Interviewer: The target is a carboxypeptidase regulatory-like domain-containing protein from Halomonas elongata, possibly a single domain of it.

Target sequence: MPRQVDFPEAEYAALEKTGNAALSGRLTLDTASGTVVGGGETISVAPVTTYSAEAAEQALAGRAVERADPRARAYTHTTRTDGNGYFMLRGLPSGNFYVSGSLVDPTSGQRRVIIHEVGLRDGQHREIQLNR

Starting nanobody, numbered sequentially along the chain: QVQLQESGGGLVQPGGSLRLSCSASGSDVTFGNMGWYRQALGKQRELVANISSDGITNYIDSVKGRFTISRDNAKNMVYLQMNSLKPEDTAVYFCNALVRSSSSTVSFPVYWGQGTQVTVSS

A model of the two together, with the target as the first chain:
């Protein structure tokens, strides 16, 4: 799907790319057969902007979204979960973020997207349950 | 239904001050990031400042030290205190918000106000 929101240069320029906050958590999915652990999956942390909000909406609706402008990708932090679904990201700036991951629901075979909105203050370490 | 309404614009001399207010309303929703944008004649709308529900602020460089964004979550208000105004600040100022319905864990619909004119005459 093409993006309807153009890349907002000023909105991103006002953000820091790095800082000293941290985010940790665990990726899981609740299914009819019980909780599935999202081991070995990519975790993405992107600032909440008018641009990233469109992508978040489309992803939660199960739609493919056109690749983000490279300038927006420069503000996205990524990591991978371990075999037990745990992740850690350091060096995050203060801000409000979409924290996303995905994993396959074994009962349907479909990949399910999970997104939470998380605020971080300078130097804060937040621990979350990234689940659906 | 979600509505955003700006007020506080006007005509001011260089060096003067104005305070913009934005009232946000809607049933069964909460407001996430809120911000002030401006659009000068013949230019694209651009961010001035934004603020998260937790009070985390961001400013474009040209307004740092002169403008202050703040919010009152109990009243669903966001404010922009504009000091040391310059002719370059002349624009229509818009409030926006990312909105979360009661059934959602993320805010992603963006709503905009109608705008309020700020004119700084030299």
């Amino acid at each position: 799907m093409p993006r309807q929101v153009d890349f907002p240069e000023a909105e991103y320029a006002a953000l820091e790319k790095t800082g000293n906050a941290a985010l940790s958590g665990r990726l899981t999915l609740d299914t009819a057969s019980g909780t599935v652990v999202g081991g070995g999956e990519t975790i993405s942390v992107a600032p909440v902007t008018t641009y990233s909000a469109e992508a978040a909406e489309q992803a939660l609706a199960g739609r493919a979204v056109e690749r983000a402008d490279p300038r927006a990708r420069a503000y996205t932090h990524t990591t991978r979960t371990d075999g037990n679904g745990y992740f850690m990201l350091r060096g995050l700036p203060s801000g409000n973020f979409y924290v996303s991951g995905s994993l396959v629901d074994p009962t349907s075979g479909q990949r399910r997207v999970i997104i939470h909105e998380v605020g971080l203050r300078d130097g804060q370490h937040r621990e979350i349950q990234l689940n659906r | 239904q979600v509505q955003l309404q700006e007020s506080g614009g006007g005509l001011v001399q260089p060096g003067g001050s104005l305070r913009l207010s934005c009232s946000a309303s809607g049933s069964d929703v909460t407001f996430g990031n809120m911000g002030w944008y401006r659009q000068a004649l013949g230019k694209q709308r651009e961010l001035v400042a934004n603020i998260s529900s937790d009070g985390i602020t961001n400013y474009i460089d040209s307004v740092k030290g002169r403008f202050t964004i703040s919010r009152d979550n109990a009243k669903n208000m966001v404010y922009l205190q504009m000091n040391s105004l310059k002719p370059e600040d002349t624009a229509v100022y818009f409030c926006n918000a990312l909105v979360r319905s009661s059934s959602s864990t993320v805010s992603f619909p963006v709503y905009w106000g109608q705008g309020t004119q700020v004119t700084v005459s030299s």

Designer: Every structure and binding outcome here is a computed prediction, and none has been measured.

Interviewer: What does Ser107Gly do in the binder's CDR3?

Designer: It is predicted to weaken binding greatly. Ser107 makes backbone hydrogen bonds with the target's Tyr98 and Glu117, and its hydroxyl also bonds to Glu117. With glycine, the binder has no reliable placement on the target. Losing the hydroxyl and loosening the backbone could both contribute, so the starting design stays.

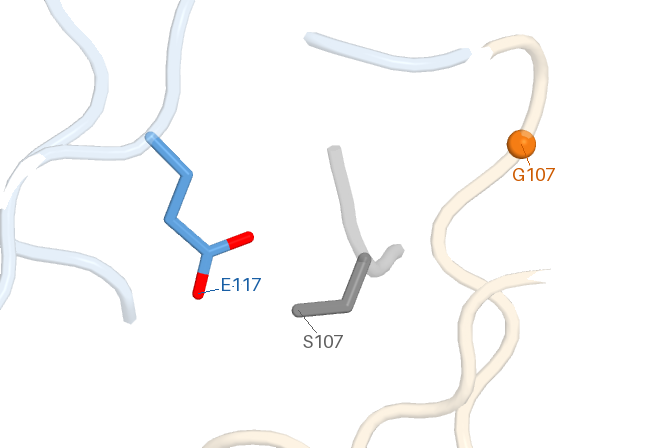
Ser107Gly near the target's Glu117, with the variant laid onto the earlier pose, the old side chain in gray, the new in orange and target residues in blue. Throughout, dashed lines are the polar contacts of just the one model drawn; the discussion ignores those that don't recur across predictions.

Interviewer: And Val110Met, further along that loop?

Designer: Predicted binding weakens. Val110 rests against the target's Thr50, whereas methionine only grazes Thr49 and Ala53. The binder shifts, gaining some contacts through its Tyr37 but losing others, including the hydrogen bond from its Asn33 to the target's Asn96. The longer side chain may not fit where compact valine sits, and it is dropped.

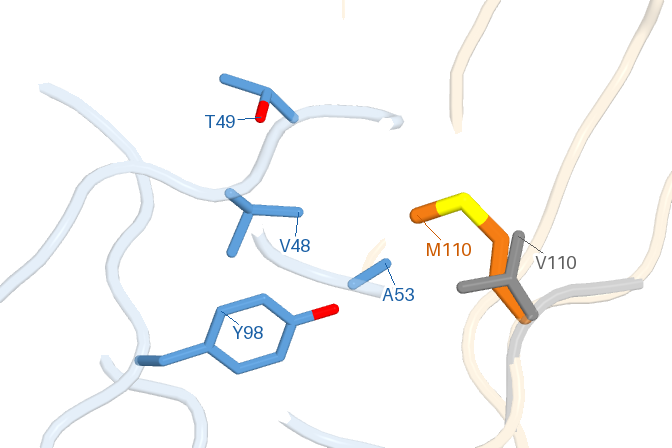
Val110Met with the target's Val48, Thr49, Ala53 and Tyr98, the old binder laid onto the new pose.

Interviewer: What about Asn33Gln in CDR1?

Designer: This mutation is predicted to strengthen binding. Asparagine hydrogen-bonds to the target's Asn96 and to the backbone of Val48. Glutamine keeps those bonds and also lies against Val48, so its extra methylene seems to add packing while preserving the amide's role. Elsewhere, the binder's Ile56 gains contact with the target's Gly119 and its Phe108 with Leu60, though its Leu47 leaves Ala10. This becomes the best design so far.

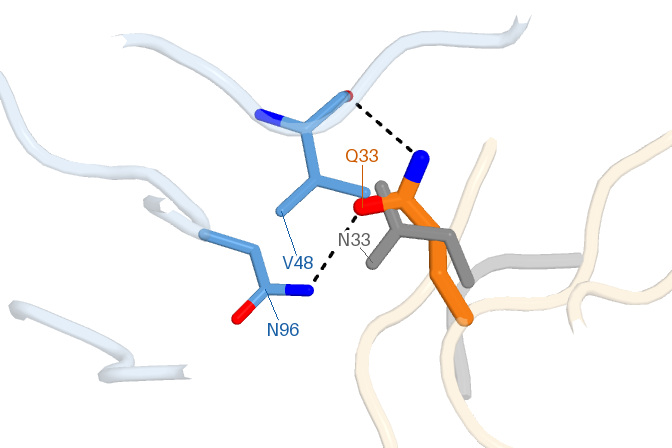
Asn33Gln beside the target's Val48 and Asn96.

Interviewer: From there, how does Gln33Leu fare together with Ile56Gln in CDR2?

Designer: The pair is predicted to weaken binding sharply, and no dependable pose emerges. Leucine cannot make the side-chain hydrogen bonds that Gln33 offers the target's Val48 and Asn96. Glutamine, meanwhile, puts a polar group where Ile56 nestles against the target's Gly95, Gly119, Leu120 and Arg121. This variant cannot separate the two effects, and neither mutation is kept.

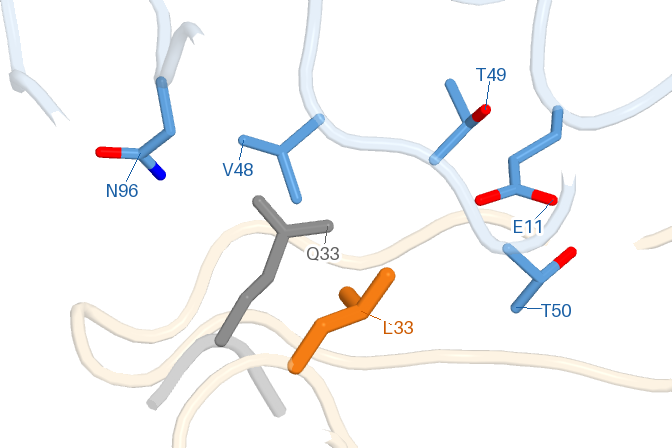
Gln33Leu with the target's Glu11, Val48, Thr49, Thr50 and Asn96.

Interviewer: Back in CDR3, what happens with Phe108Arg?

Designer: Binding is expected to weaken. Phe108 lies along a target helix, touching Ala53, Ala56, Glu57 and Leu60. Arginine might seem a natural partner for Glu57, but it finds no lasting contact. The pose moves, and the binder's Val106 and Ser107 both lose hold of the target's Tyr98. A long, flexible, charged side chain apparently settles poorly here, so phenylalanine stays.

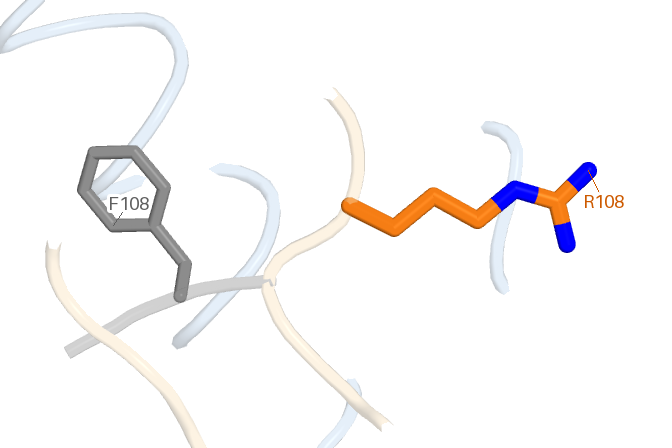
Phe108Arg, with the old binder laid onto the new pose and no target residue near enough to draw.

Interviewer: Suppose Gln33Leu is paired with Ile56Glu.

Designer: The prediction is much weaker binding, again without a trustworthy pose. The amide at binder position 33 is gone, and a negative charge replaces the hydrocarbon at 56. The target's Arg121 is nearby, but that possible charge partner does not rescue the pair. Both mutations are discarded, with their separate costs unresolved.

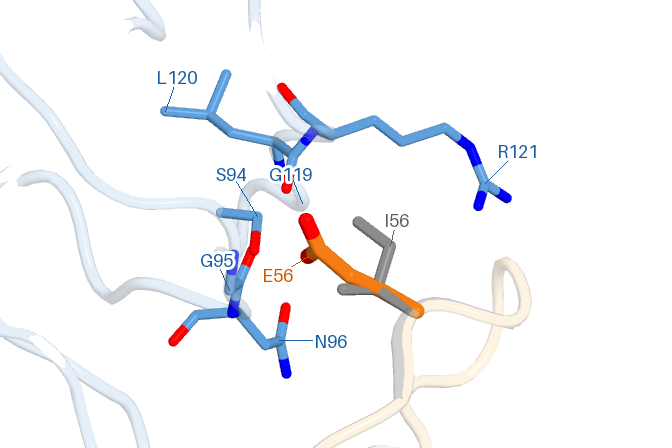
Ile56Glu among the target's Gly95, Gly119, Leu120 and Arg121, with the variant laid onto the earlier pose.

Interviewer: How about Val106Thr in CDR3, which barely changes the shape?

Designer: It is predicted to weaken binding by a wide margin. Val106 sits among the target's Leu60, Tyr98, Ile115 and His116, and threonine retains only Leu60. The neighboring binder residue, Ser107, also loses its hydrogen bonds to Tyr98 and Glu117. I infer that a hydroxyl is unwelcome in this largely hydrophobic patch, and that valine helps hold the loop in position for those bonds. Valine remains.

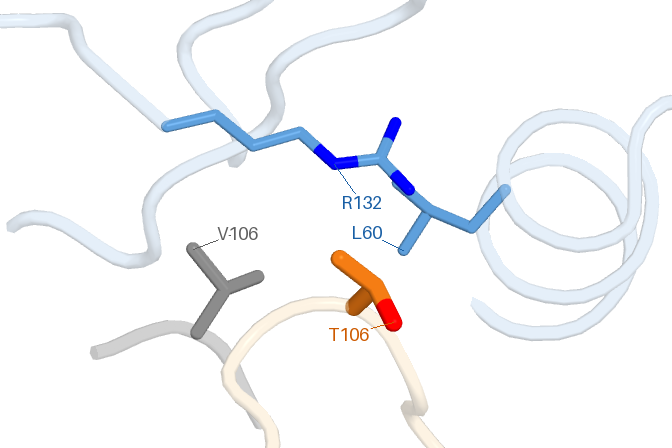
Val106Thr with the target's Leu60 and Arg132, the old binder laid onto the new pose.

Interviewer: What does Ile56Gln do on its own?

Designer: Alone, it is predicted to weaken binding severely. Isoleucine's fit against the target's Gly95 and the stretch from Gly119 to Arg121 gives way to an uncertain pose. Glycines leave backbone exposed, and a branched hydrocarbon probably covers that surface better than a flexible amide. We keep isoleucine. This mutation could also account for the earlier result with Gln33Leu, so leucine's own effect remains unknown.

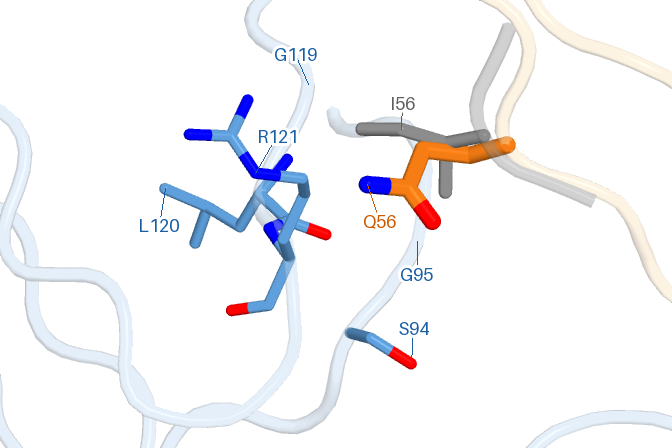
Ile56Gln beside the target's Ser94, Gly95, Gly119, Leu120 and Arg121.

Interviewer: And Asn58Glu, also in CDR2?

Designer: A large weakening of binding is predicted. Asn58 hydrogen-bonds to the backbone of the target's Ala14, while glutamate only leans against Leu15. Asparagine can donate a hydrogen bond and charged glutamate cannot, which may explain the loss. Further away, the binder's Ser107 loses its backbone bond to the target's Glu117, and Phe108 leaves Ala53. The mutation is set aside.

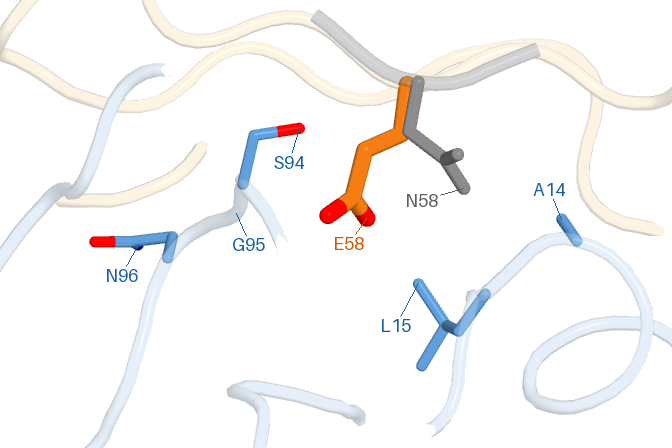
Asn58Glu near the target's Ala14, Leu15, Ser94, Gly95 and Asn96.

Interviewer: What comes of Arg100Ser with Pro109Leu, both in CDR3?

Designer: Together they are predicted to strengthen binding, though the contacts don't explain why. Arg100 only brushes the target's Glu117, and serine has no persistent partner. Proline and leucine at 109 both just skim the target's Glu57. A change in the loop's preferred shape is possible, but neither mutation can be credited alone. Both join Gln33 in the best design so far.

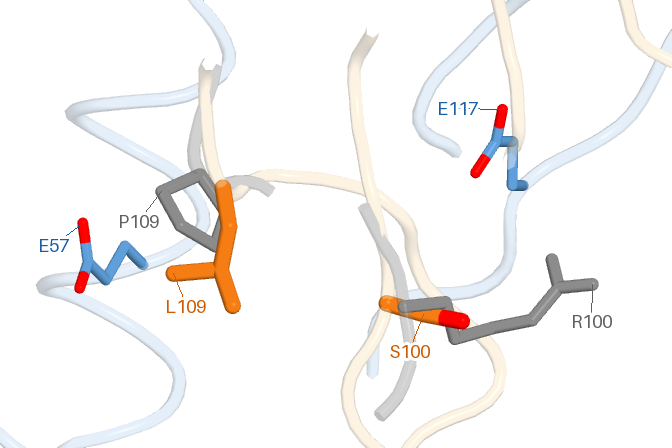
Pro109Leu and Arg100Ser with the target's Glu57 and Glu117.

Interviewer: On that design, what is the effect of Ile56Val?

Designer: It weakens predicted binding. Valine still touches the target's Gly95 and Arg121 but no longer reaches Gly119 or Leu120. It is branched and nonpolar like isoleucine, only a carbon shorter, so reach appears to matter as well as hydrophobicity. Isoleucine stays.

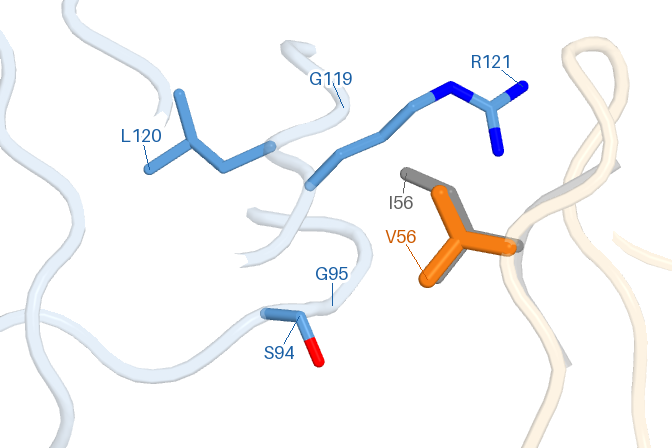
Ile56Val with the target's Ser94, Gly95, Gly119, Leu120 and Arg121.

Interviewer: What about Tyr59Leu in CDR2?

Designer: Predicted binding is essentially unchanged. Either side chain makes only glancing contact with the target's Ala14, which suggests the aromatic ring contributes little to the interface. The best design so far keeps its tyrosine.

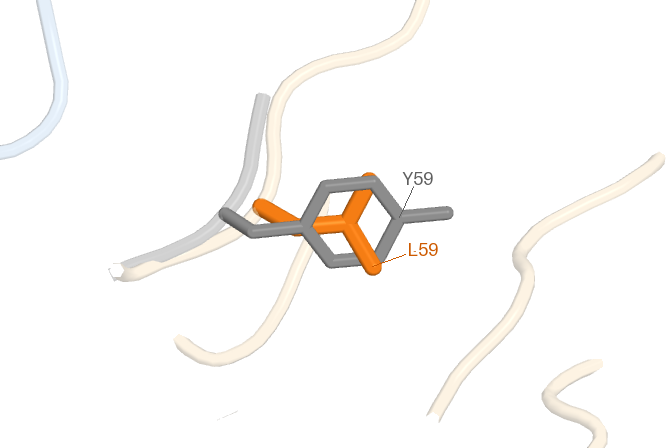
Tyr59Leu, with no target residue close enough to be drawn.

Interviewer: How does Ser107Ile do alongside Phe108Arg?

Designer: That combination is predicted to weaken binding drastically. Isoleucine keeps the backbone bond to the target's Tyr98 but merely presses against Glu117, where serine hydrogen-bonds. Arginine touches Glu57 while giving up phenylalanine's contacts with Ala53 and Leu60. The binder's Gln33 also loses its bond to the target's Val48, and Val106 slips off Tyr98. Arginine is unfavorable alone in the earlier design, so isoleucine's share is uncertain. Neither carries forward.

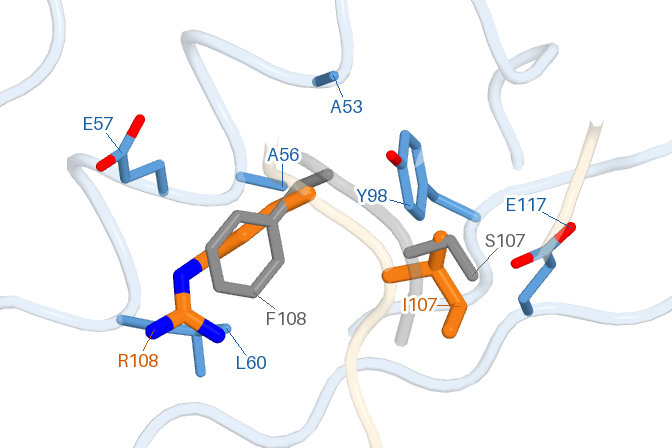
Phe108Arg and Ser107Ile with the target's Ala53, Ala56, Glu57, Leu60, Tyr98 and Glu117.

Interviewer: And Ile56Val combined with Ser107Thr?

Designer: Here the model expects weaker binding. Valine again falls short of the target's Gly119 and Leu120. Threonine, which has a hydroxyl, preserves serine's hydrogen bonds with the target's Tyr98 and Glu117. Since Ile56Val alone is also unfavorable, it is the likelier cause. Threonine may be tolerated, but it shows no clear benefit, and the pair is dropped.

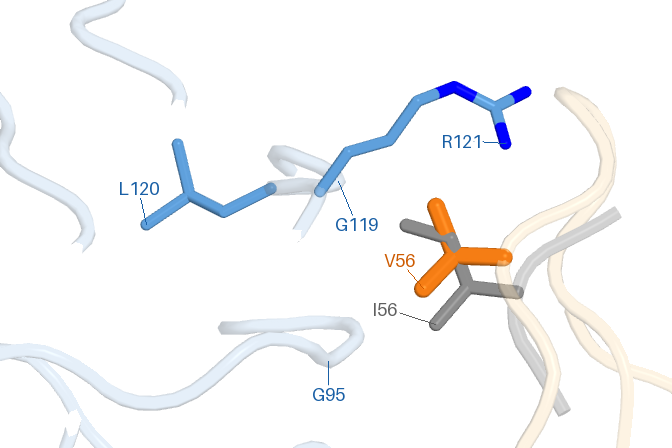
Ile56Val beside the target's Gly95, Gly119, Leu120 and Arg121.

Interviewer: What does Phe108Thr do?

Designer: It is predicted to strengthen binding. Phenylalanine in this design contacts the target's Ala53, Glu57 and Leu60. Threonine sits against Ala56, Glu57 and Tyr98, and adds a hydrogen bond to Glu57. The binder's Leu109 now rests against Glu57 too. A short side chain with a hydroxyl seems able to fit close to the helix and engage the glutamate in a way that neither the ring nor long arginine does. This is now the best design so far.

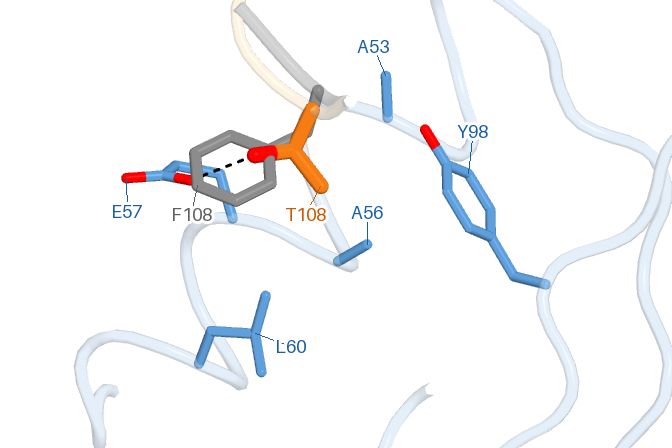
Phe108Thr with the target's Ala53, Ala56, Glu57, Leu60 and Tyr98.

Interviewer: What happens with Ser52Gln and Ile56Met in CDR2?

Designer: Binding is predicted to weaken. Ser52 touches the target's Asn96 and Ile56 covers the patch around Gly95 and Gly119, but neither replacement holds a stable contact. The binder repositions, with its Gln33 leaving the target's Val48 and Asn96 to bond with Glu11 and Thr50. The longer side chains may crowd this surface, although their effects cannot be separated. Neither is retained.

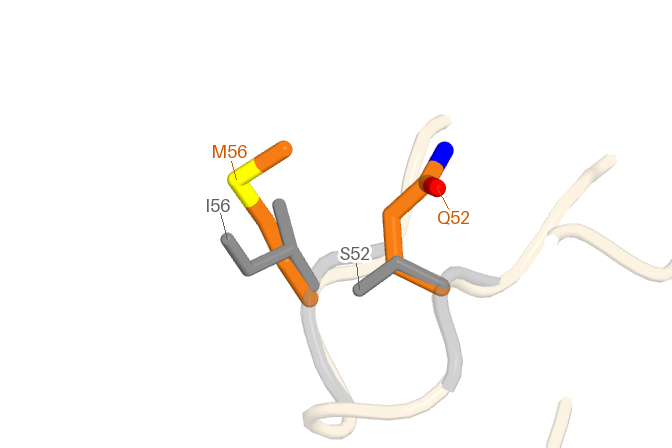
Ile56Met and Ser52Gln, with the old binder laid onto the new pose and no target residue within drawing range.

Interviewer: Which design comes out best overall?

Designer: The one carrying Asn33Gln, Arg100Ser, Phe108Thr and Pro109Leu. It is predicted to bind far more strongly than the starting nanobody, and its interface is modelled with confidence.

Final sequence: QVQLQESGGGLVQPGGSLRLSCSASGSDVTFGQMGWYRQALGKQRELVANISSDGITNYIDSVKGRFTISRDNAKNMVYLQMNSLKPEDTAVYFCNALVSSSSSTVSTLVYWGQGTQVTVSS

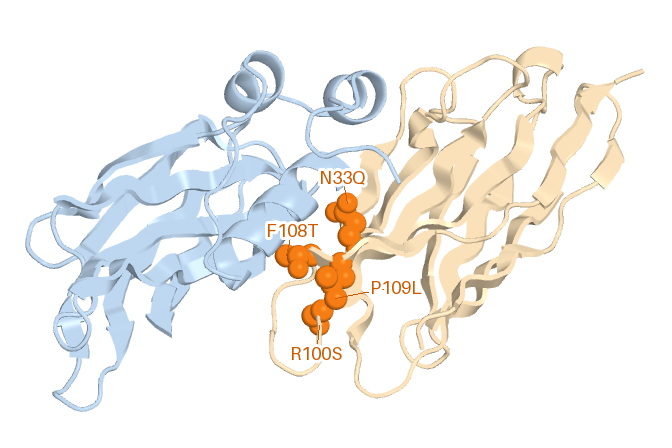
The whole final complex, with the target in pale blue, the binder in pale orange and side chains that differ from the start as orange spheres.

Interviewer: So what does this target want from a binder?

Designer: In CDR3, the predictions favor nonpolar valine at 106 against the target's Leu60, Tyr98 and Ile115. They favor a small hydroxyl-bearing residue at 107, bonding to Glu117 while its backbone engages Tyr98 and Glu117, and threonine at 108 to bond with Glu57. Ser100 and Leu109 are favored as a pair, for unclear reasons.

Elsewhere, they favor glutamine at binder position 33 for the target's Val48 and Asn96, isoleucine at 56 to span Gly95 and Gly119 through Arg121, and asparagine at 58 beside Ala14. The binder's Tyr37 and Asp54 also hydrogen-bond to the target's Glu11 and Arg121, respectively, though no variant probes them.

The predictions argue against a polar or shorter side chain at binder position 56, glutamate at 58, threonine at 106, glycine at 107, arginine at 108 and methionine at 110, and against lengthening 52 and 56 together. They favor close-fitting side chains that preserve the existing hydrogen bonds and keep the hydrophobic patches covered.